User: The target is the CBM3 domain of cellulosomal-scaffolding protein A from Acetivibrio thermocellus: VSGNLKVEFYNSNPSDTTNSINPQFKVTNTGSSAIDLSKLTLRYYYTVDGQKDQTFWCDHAAIIGSNGSYNGITSNVKGTFVKMSSSTNNADTYLEISFTGGTLEPGAHVQIQGRFAKNDWSNYTQSNDYSFKSASQFVEWDQVTAYLNGVLVWGKEPG

The starting nanobody, numbered sequentially along its chain: QLQLVESGGGLVQPGGSLRLSCEASGFTLRFYNVGWYRQAPGKQRELVAFILFNGDAFYADSVKGRFTISRDNAKNTVYLQMNSLRPEDTAIYYCAAWGGPGPGPYEYWGKGTPVTVSS

Predicted starting complex, target first:
Amino acid sequence: VSGNLKVEFYNSNPSDTTNSINPQFKVTNTGSSAIDLSKLTLRYYYTVDGQKDQTFWCDHAAIIGSNGSYNGITSNVKGTFVKMSSSTNNADTYLEISFTGGTLEPGAHVQIQGRFAKNDWSNYTQSNDYSFKSASQFVEWDQVTAYLNGVLVWGKEPG
Amino acid sequence: QLQLVESGGGLVQPGGSLRLSCEASGFTLRFYNVGWYRQAPGKQRELVAFILFNGDAFYADSVKGRFTISRDNAKNTVYLQMNSLRPEDTAIYYCAAWGGPGPGPYEYWGKGTPVTVSS
């Protein structure tokens, strides 16, 4: 269900086989009401290619207002890894990005530079992953998903 | 060998200009966020400006309107153009890069280039 959000995305590391996956999100409030980021979650769906503990880093995140104002929120961004109860050929796990706070005013966007890896630095095969999008800049992409208070508001879940 | 090397520092009069360069060797800087930091004697290191790998640039309040950060990916280099320099800009200036592909929370730092603003 599309709502008051637009999600743009790309993987900044385009390699088919890689020891890190670098999802880049841009979420724009296209509605007329402010969005509480603590109620927003985003998901990136992939296959883990060998079960290992994983770590997420937010390398940069900011809220950028429609007037160009800048509010750095890197420390507010969290990531958790969730094993899917029903896997598909191209997704058995998702990274869920969440926020400890922040307000996304109408017309503003939040940009998130994410990165994750297995703790032993072993490789993923990312080229067939459900959410993978090899591009050099943000594009609208519906194979990542966004939720407000747990309700799907952008994109299509795998399966 | 993976390095950042700063250059372009020196002595300049108040009101003058300098351009600092931060060149990477051993890795491709276009995939990284790059920042300039400075440390005056007896002070903590502070952020001056940074440029994200997509080209967006941000500045500390103390330098807005006077300093410009830019990147030239063909030369594997990030620049800091410093105009209208003041004695309080005197410091060792460091560049740093972070956020490129690869595991781990690593960053690269240069050794610094000194800038002195004095009449």
């Amino acid at each position: 269900v599309s709502g008051n959000l637009k999600v743009e995305f790309y993987n900044s590391n385009p390699s088919d086989t890689t020891n890190s996956i670098n999802p880049q999100f841009k979420v724009t409030n296209t509605g007329s009401s402010a969005i509480d980021l603590s109620k927003l979650t985003l998901r990136y769906y992939y296959t883990v290619d060998g079960q290992k503990d994983q770590t997420f880093w937010c390398d940069h995140a900011a809220i950028i207002g429609s007037n160009g104002s800048y509010n750095g929120i890197t420390s507010n961004v969290k990531g958790t890894f969730v094993k899917m109860s029903s896997s598909t050929n191209n997704a058995d796990t998702y990274l869920e990005i969440s926020f400890t706070g922040g307000t996304l005013e109408p017309g503003a966007h939040v940009q998130i530079q994410g990165r994750f890896a297995k703790n032993d630095w072993s490789n993923y095969t990312q080229s067939n992953d459900y959410s993978f999008k090899s591009a050099s800049q943000f594009v609208e992409w519906d194979q990542v998903t966004a939720y407000l208070n747990g309700v799907l508001v952008w994109g299509k879940e795998p399966g | 060998q993976l390095q950042l090397v700063e250059s372009g520092g020196g002595l300049v009069q108040p009101g003058g200009s300098l351009r600092l360069s931060c060149e990477a060797s051993g890795f491709t800087l276009r995939f990284y966020n790059v920042g300039w930091y400075r440390q005056a004697p007896g002070k903590q290191r502070e952020l001056v400006a940074f440029i994200l790998f997509n080209g967006d640039a941000f500045y500390a309040d103390s330098v807005k309107g006077r300093f410009t950060i830019s990147r030239d990916n063909a030369k594997n280099t990030v620049y800091l153009q410093m105009n209208s320099l003041r004695p309080e800009d005197t410091a060792i200036y460091y560049c740093a890069a972070w956020g490129g592909p690869g595991p781990g929370p690593y960053e690269y730092w240069g050794k610094g280039t000194p800038v002195t603003v004095s009449s």

Model: All structures and binding outcomes here are computed predictions, not measurements.

User: Does asparagine in place of the binder's Gly104 affect binding at all?

Model: Yes, it greatly weakens predicted binding. This CDR3 glycine's backbone hydrogen-bonds to target Arg115, and the variant has no reliable pose. Asparagine may suit this spot poorly.

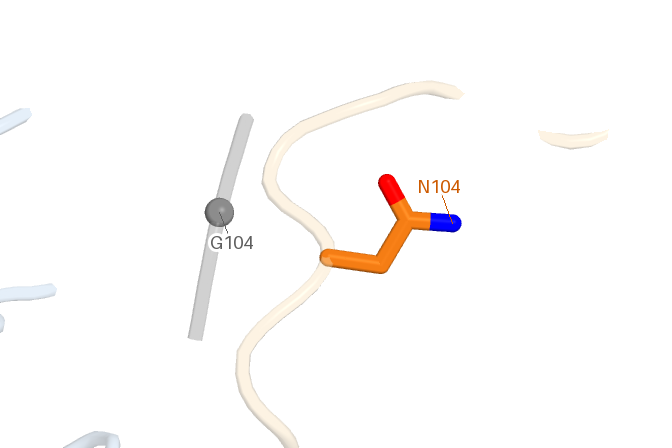
Asparagine in place of Gly104, old binder overlaid on the new pose (old side chain gray, new orange; target residues, blue in close-ups, are absent here). Each close-up shows one of several predicted models, with close polar atoms joined by dashes; the text counts only contacts that most of the models share.

User: Suppose I put isoleucine in place of Gly104 and proline in place of Tyr106. What happens?

Model: Predicted binding probably decreases. Ile104 trades the bond to target Arg115 for packing against target Trp121. Pro106 grazes Arg115, where tyrosine had no steady contact. The pose shifts, perhaps because proline constrains CDR3.

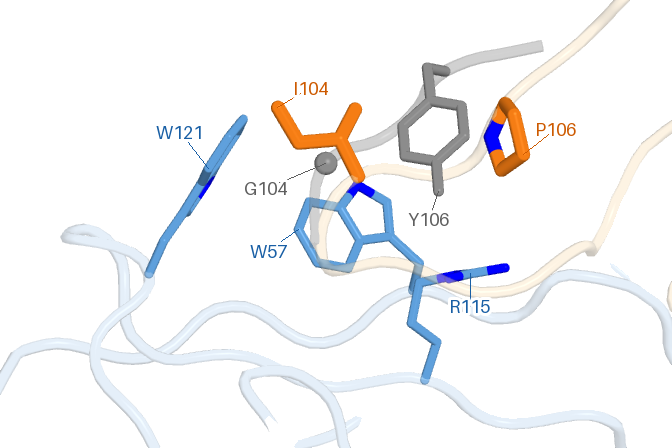
Isoleucine and proline in place of Gly104 and Tyr106, with target Trp57, Arg115 and Trp121.

User: With leucine in place of Phe53 and proline in place of Tyr106, how would the binder fare?

Model: Likely far worse than the best design so far. Phe53 in CDR2 rests against target Ser12, Gln24 and Gln113, and the variant cannot be placed confidently. Either the lost ring or the proline could be responsible.

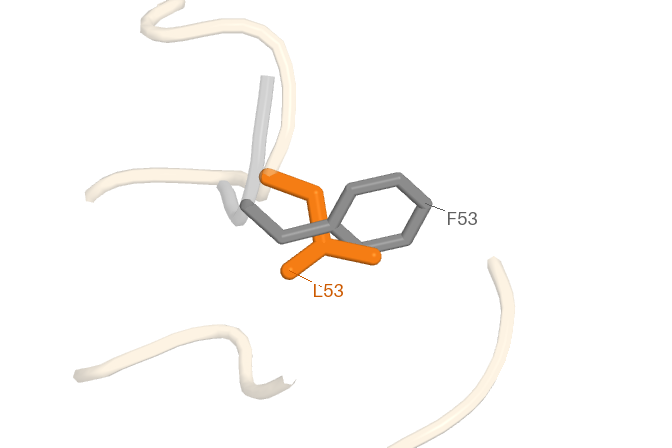
Leucine in place of Phe53, old binder overlaid on the new pose.

User: Do tyrosine in place of Phe53 and aspartate in place of Gly99 change anything?

Model: Yes, they sharply weaken predicted binding, leaving no dependable pose. Gly99 in CDR3 lies beside target Asn22 and Asp59, so aspartate might be repelled, though tyrosine's added hydroxyl could also interfere.

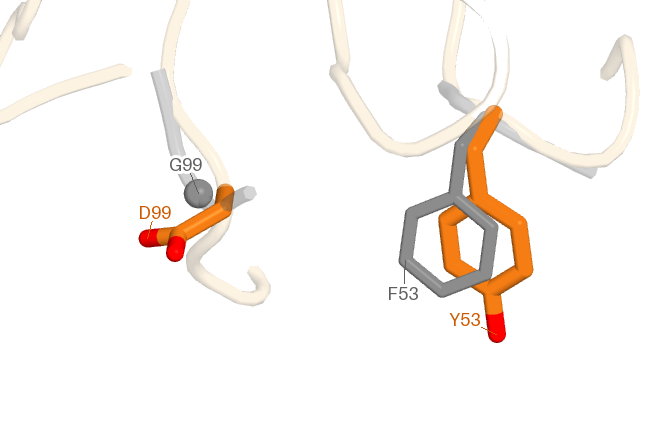
Tyrosine and aspartate in place of Phe53 and Gly99, old binder overlaid on the new pose.

User: What happens with serine in place of Asn33 and glutamine in place of Phe50?

Model: Predicted binding falls steeply, and no clear pose emerges. Asn33 in CDR1 hydrogen-bonds to target Gln113, while Phe50 in CDR2 lies against target His60 and Tyr70. Serine may be too short, and glutamine lacks an aromatic face.

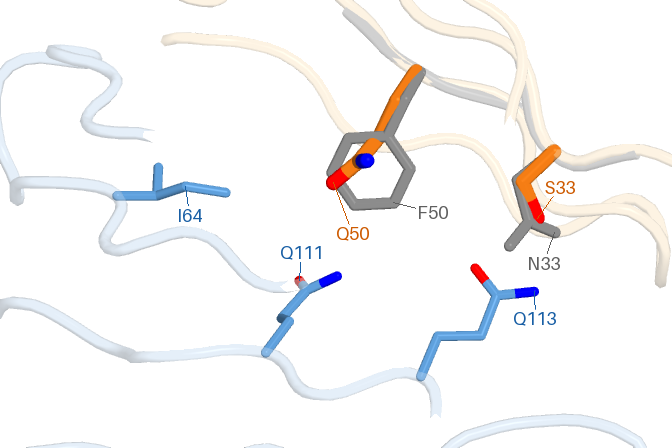
Serine and glutamine in place of Asn33 and Phe50, overlaid on the new pose, with target Ile64, Gln111 and Gln113.

User: How would tyrosine in place of Phe58 and aspartate in place of Gly104 fare?

Model: Likely worse than the best design so far. Tyr58 in CDR2 still meets target Tyr70, and Asp104 keeps the backbone bond to target Arg115. Binder Gly102 loses its bond to target Ser20, but others form, including binder Asn54 to target Tyr10. The contacts don't explain the decline.

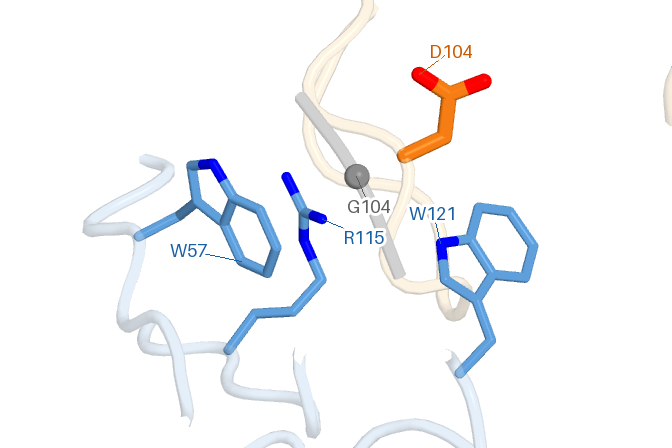
Aspartate in place of Gly104, with target Trp57, Arg115 and Trp121.

User: Does arginine in place of Phe58 do anything?

Model: Yes, it weakens predicted binding severely. Phe58 leans on target Tyr70, and with arginine the pose becomes uncertain. A flexible, charged chain seems a poor substitute for that ring contact.

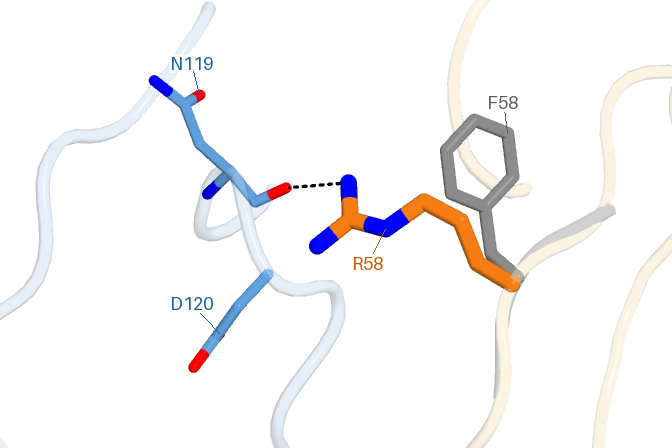
Arginine in place of Phe58, overlaid on the new pose, with target Asn119 and Asp120.

User: Suppose I introduce tyrosine in place of Phe50, leucine in place of Phe53 and arginine in place of Trp98?

Model: Predicted binding decreases greatly. Tyr50 keeps target His60 but loses Tyr70, and Leu53 only skims the patch phenylalanine covered. Trp98 in CDR3 packs against target Asp59 and hydrogen-bonds to its backbone, whereas arginine hardly reaches it despite the opposite charge. Any of these losses could matter.

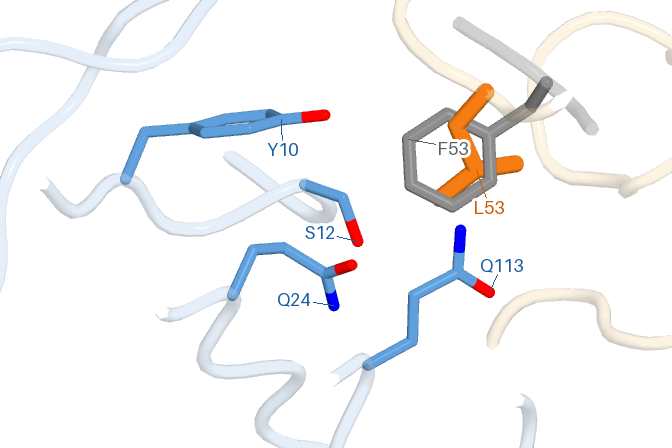
Leucine in place of Phe53, with target Tyr10, Ser12, Gln24 and Gln113.

User: Were the binder to carry asparagine in place of Gly99 and histidine in place of Pro103, how would it fare?

Model: Likely much worse, with no convincing pose. Pro103 in CDR3 nestles against target Asn19 and Trp121. Histidine may spoil that fit, or position 99 may lack room for a side chain.

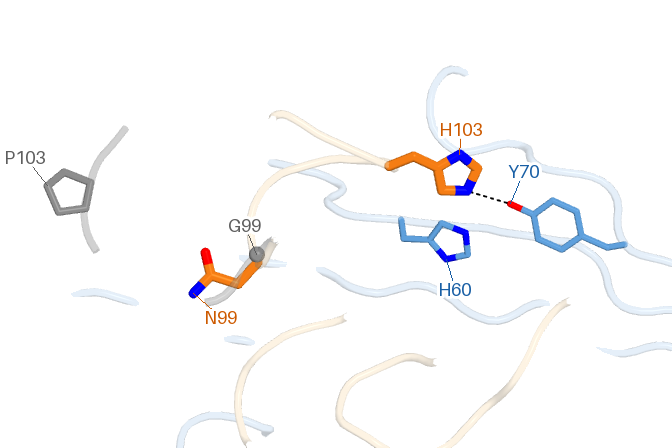
Asparagine and histidine in place of Gly99 and Pro103, overlaid on the new pose, with target His60 and Tyr70.

User: Do glutamine in place of Phe53 and leucines in place of Gly102 and Pro103 affect binding?

Model: Yes, they are predicted to weaken it greatly, and the pose is unresolved. Gly102's backbone bonds to target Ser20 and Arg115. The leucines might distort that CDR3 turn, but Phe53's ring is lost too.

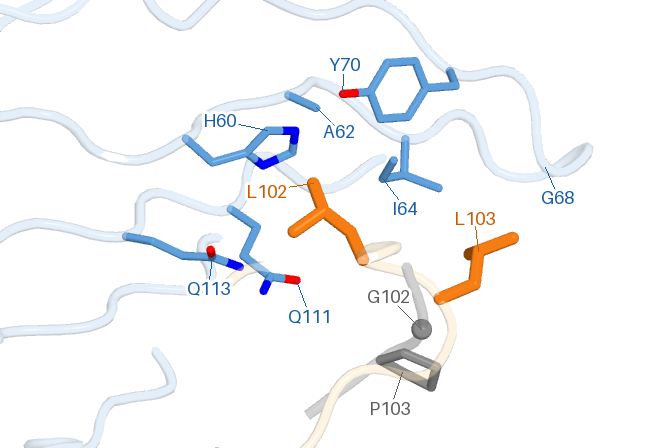
Leucines in place of Gly102 and Pro103, overlaid on the new pose, with target residues including His60, Ile64 and Tyr70.

User: What happens with isoleucine in place of Gly104 and lysine in place of Glu107?

Model: Predicted binding increases, making this the best design so far. Ile104 again exchanges the bond to target Arg115 for hydrophobic contact with target Trp121. Now binder Gly100 bonds to Arg115, and binder Pro105 packs against it. Position 107 has no steady contact before or after. Isoleucine probably fares worse when paired with Pro106, so the accompanying mutation seems to matter.

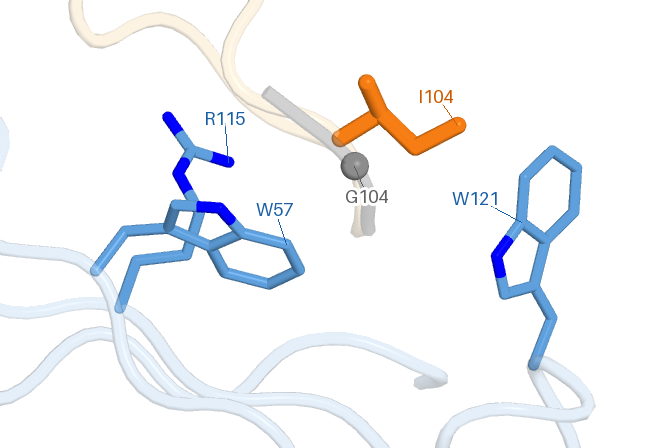
Isoleucine in place of Gly104, with target Trp57, Arg115 and Trp121.

User: Keeping both, how would asparagine in place of Leu52 fare?

Model: Likely far worse. Leu52 in CDR2 sits against target His60, and asparagine leaves no trustworthy pose, suggesting that the histidine ring needs a nonpolar partner here.

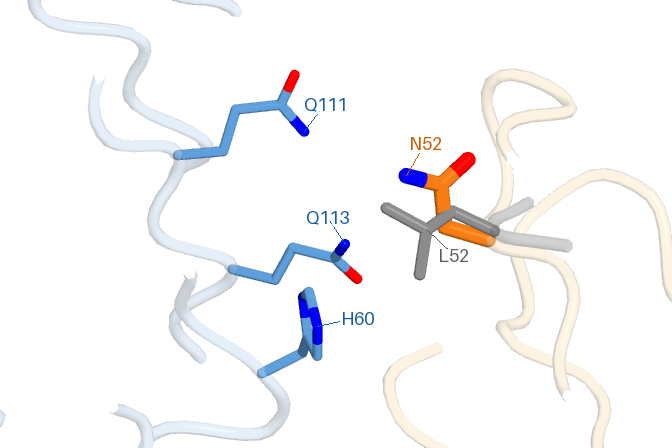
Asparagine in place of Leu52, with target His60, Gln111 and Gln113.

User: Does tyrosine in place of Gly102 make a difference?

Model: Yes, it slightly strengthens predicted binding and is carried forward. The backbone keeps its bond to target Arg115 but loses the one to Ser20. Binder Gly100 gains a bond to target Asn22, and binder Pro101 settles against target Asn13, so the benefit may be indirect.

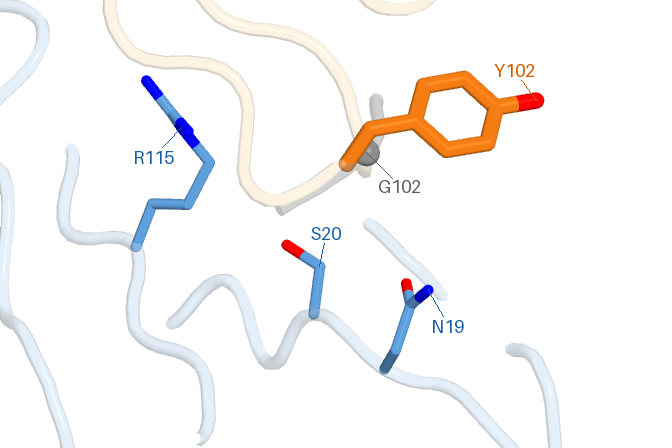
Tyrosine in place of Gly102, with target Asn19, Ser20 and Arg115.

User: Suppose I add leucine in place of Asn54 and valine in place of Pro103?

Model: Predicted binding drops sharply, without a reliable pose. Asn54 in CDR2 only brushes target Tyr10, Gln111 and Phe138, while Pro103 fits against target Asn19, Trp57, Ala117 and Trp121. Losing proline is a plausible cause, though not isolated.

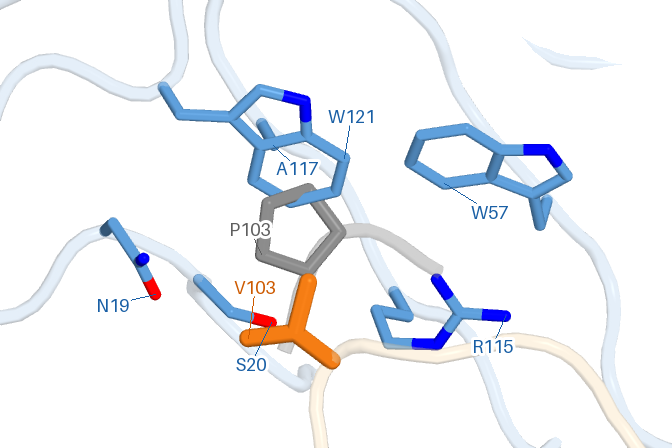
Valine in place of Pro103, with target residues including Asn19, Trp57, Ala117 and Trp121.

User: How would aspartate in place of Gly99 and valine in place of Pro103 compare?

Model: Likely far worse than the best design so far, with no settled placement. Proline's ring is gone again, and aspartate brings charge and bulk where glycine lightly touches target Asp59 and Arg115. Either could disrupt the loop.

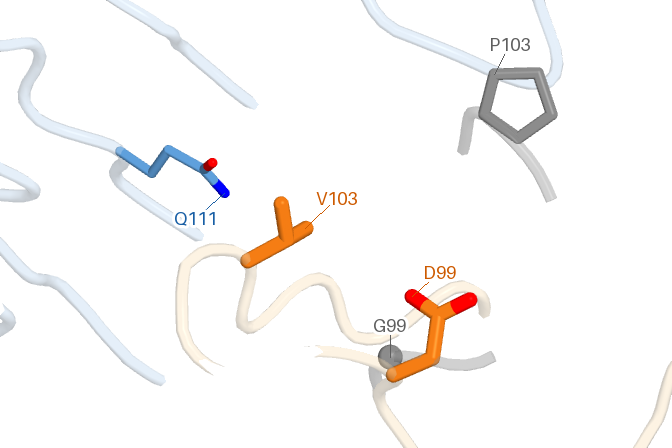
Aspartate and valine in place of Gly99 and Pro103, overlaid on the new pose, with target Gln111.

User: Do arginine in place of Pro101, glycine in place of Tyr102 and glycine in place of Pro105 alter binding?

Model: Yes, they strengthen predicted binding, and all are kept. Arg101 retains the packing against target Asn13 and adds a hydrogen bond to target Ser12's backbone. The restored Gly102 bonds to target Ser20 as well as Arg115. Gly105 gives up most of proline's contact with target Trp57. The added bonds may outweigh that loss, but no single mutation can be credited.

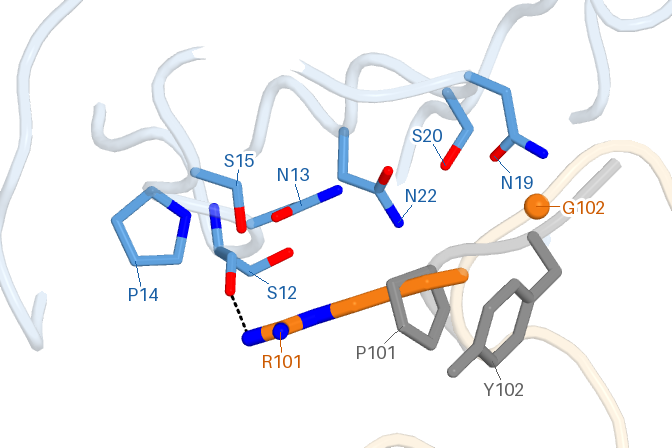
Arginine and glycine in place of Pro101 and Tyr102, with target residues including Ser12, Asn13 and Ser20.

User: What happens with threonine in place of Phe53?

Model: Predicted binding decreases. Threonine merely grazes target Tyr10 and Gln113, apparently too small to cover Ser12 and Gln24. Despite new contacts elsewhere, binder Trp98 loses its packing on target Asp59, and binder Arg101 and Ile104 lose bonds to target Ser12 and Arg115, respectively.

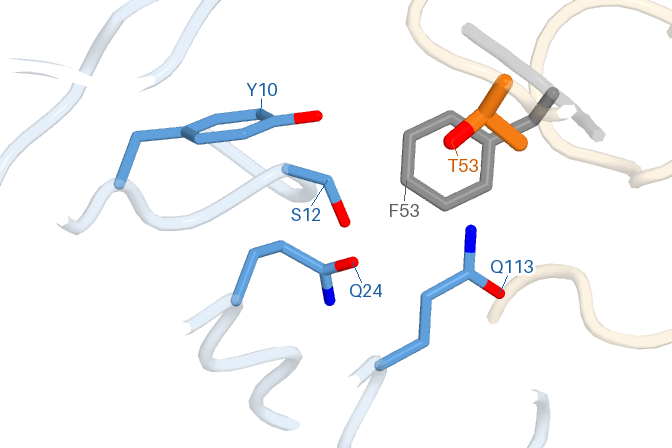
Threonine in place of Phe53, with target Tyr10, Ser12, Gln24 and Gln113.

User: How would asparagine in place of Arg101 and methionine in place of Gly105 fare?

Model: Likely much worse. Asn101 bonds to target Asn13 and Asn22 instead of Ser12, and Met105 packs against target Trp57. However, binder Phe50 and Trp98 lose their packing on target His60 and Asp59, and binder Gly100 loses its bond to Asn22. Local gains seem to cost the wider fit.

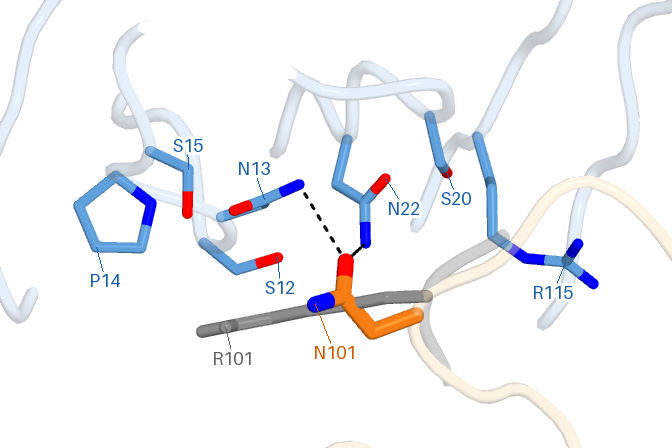
Asparagine in place of Arg101, with target residues including Ser12, Asn13 and Asn22.

User: Which design is best overall, and what does this target want?

Model: The best carries Arg101, Ile104, Gly105 and Lys107: QLQLVESGGGLVQPGGSLRLSCEASGFTLRFYNVGWYRQAPGKQRELVAFILFNGDAFYADSVKGRFTISRDNAKNTVYLQMNSLRPEDTAIYYCAAWGGRGPIGYKYWGKGTPVTVSS

It is predicted to bind far better than the start, with a confidently modelled interface.

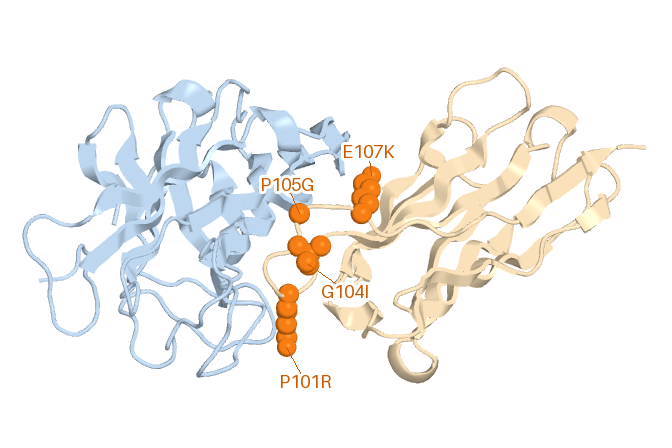
The final complex, target pale blue and binder pale orange, with side chains that differ from the start as orange spheres.

The predictions favor aromatic and nonpolar side chains in CDR2: Phe50, Leu52 and Phe58 against the target's His60 and Tyr70 patch, and Phe53 over target Ser12, Gln24 and Gln113. They also favor keeping binder Asn33 and Trp98 as hydrogen-bond partners for target Gln113 and Asp59.

In CDR3, they favor backbone bonds from Gly100, Gly102 and Ile104 to the target's Ser20, Asn22 and Arg115 cluster, a long hydrogen-bond donor at 101 reaching target Ser12, and nonpolar Pro103 and Ile104 against target Trp121. Lys107 accompanies these without a steady contact.

They disfavor polar or charged replacements at binder positions 52, 53 and 58, and asparagine at 104. Replacing Gly99 or Pro103 also looks risky, although that evidence comes only from combined mutations.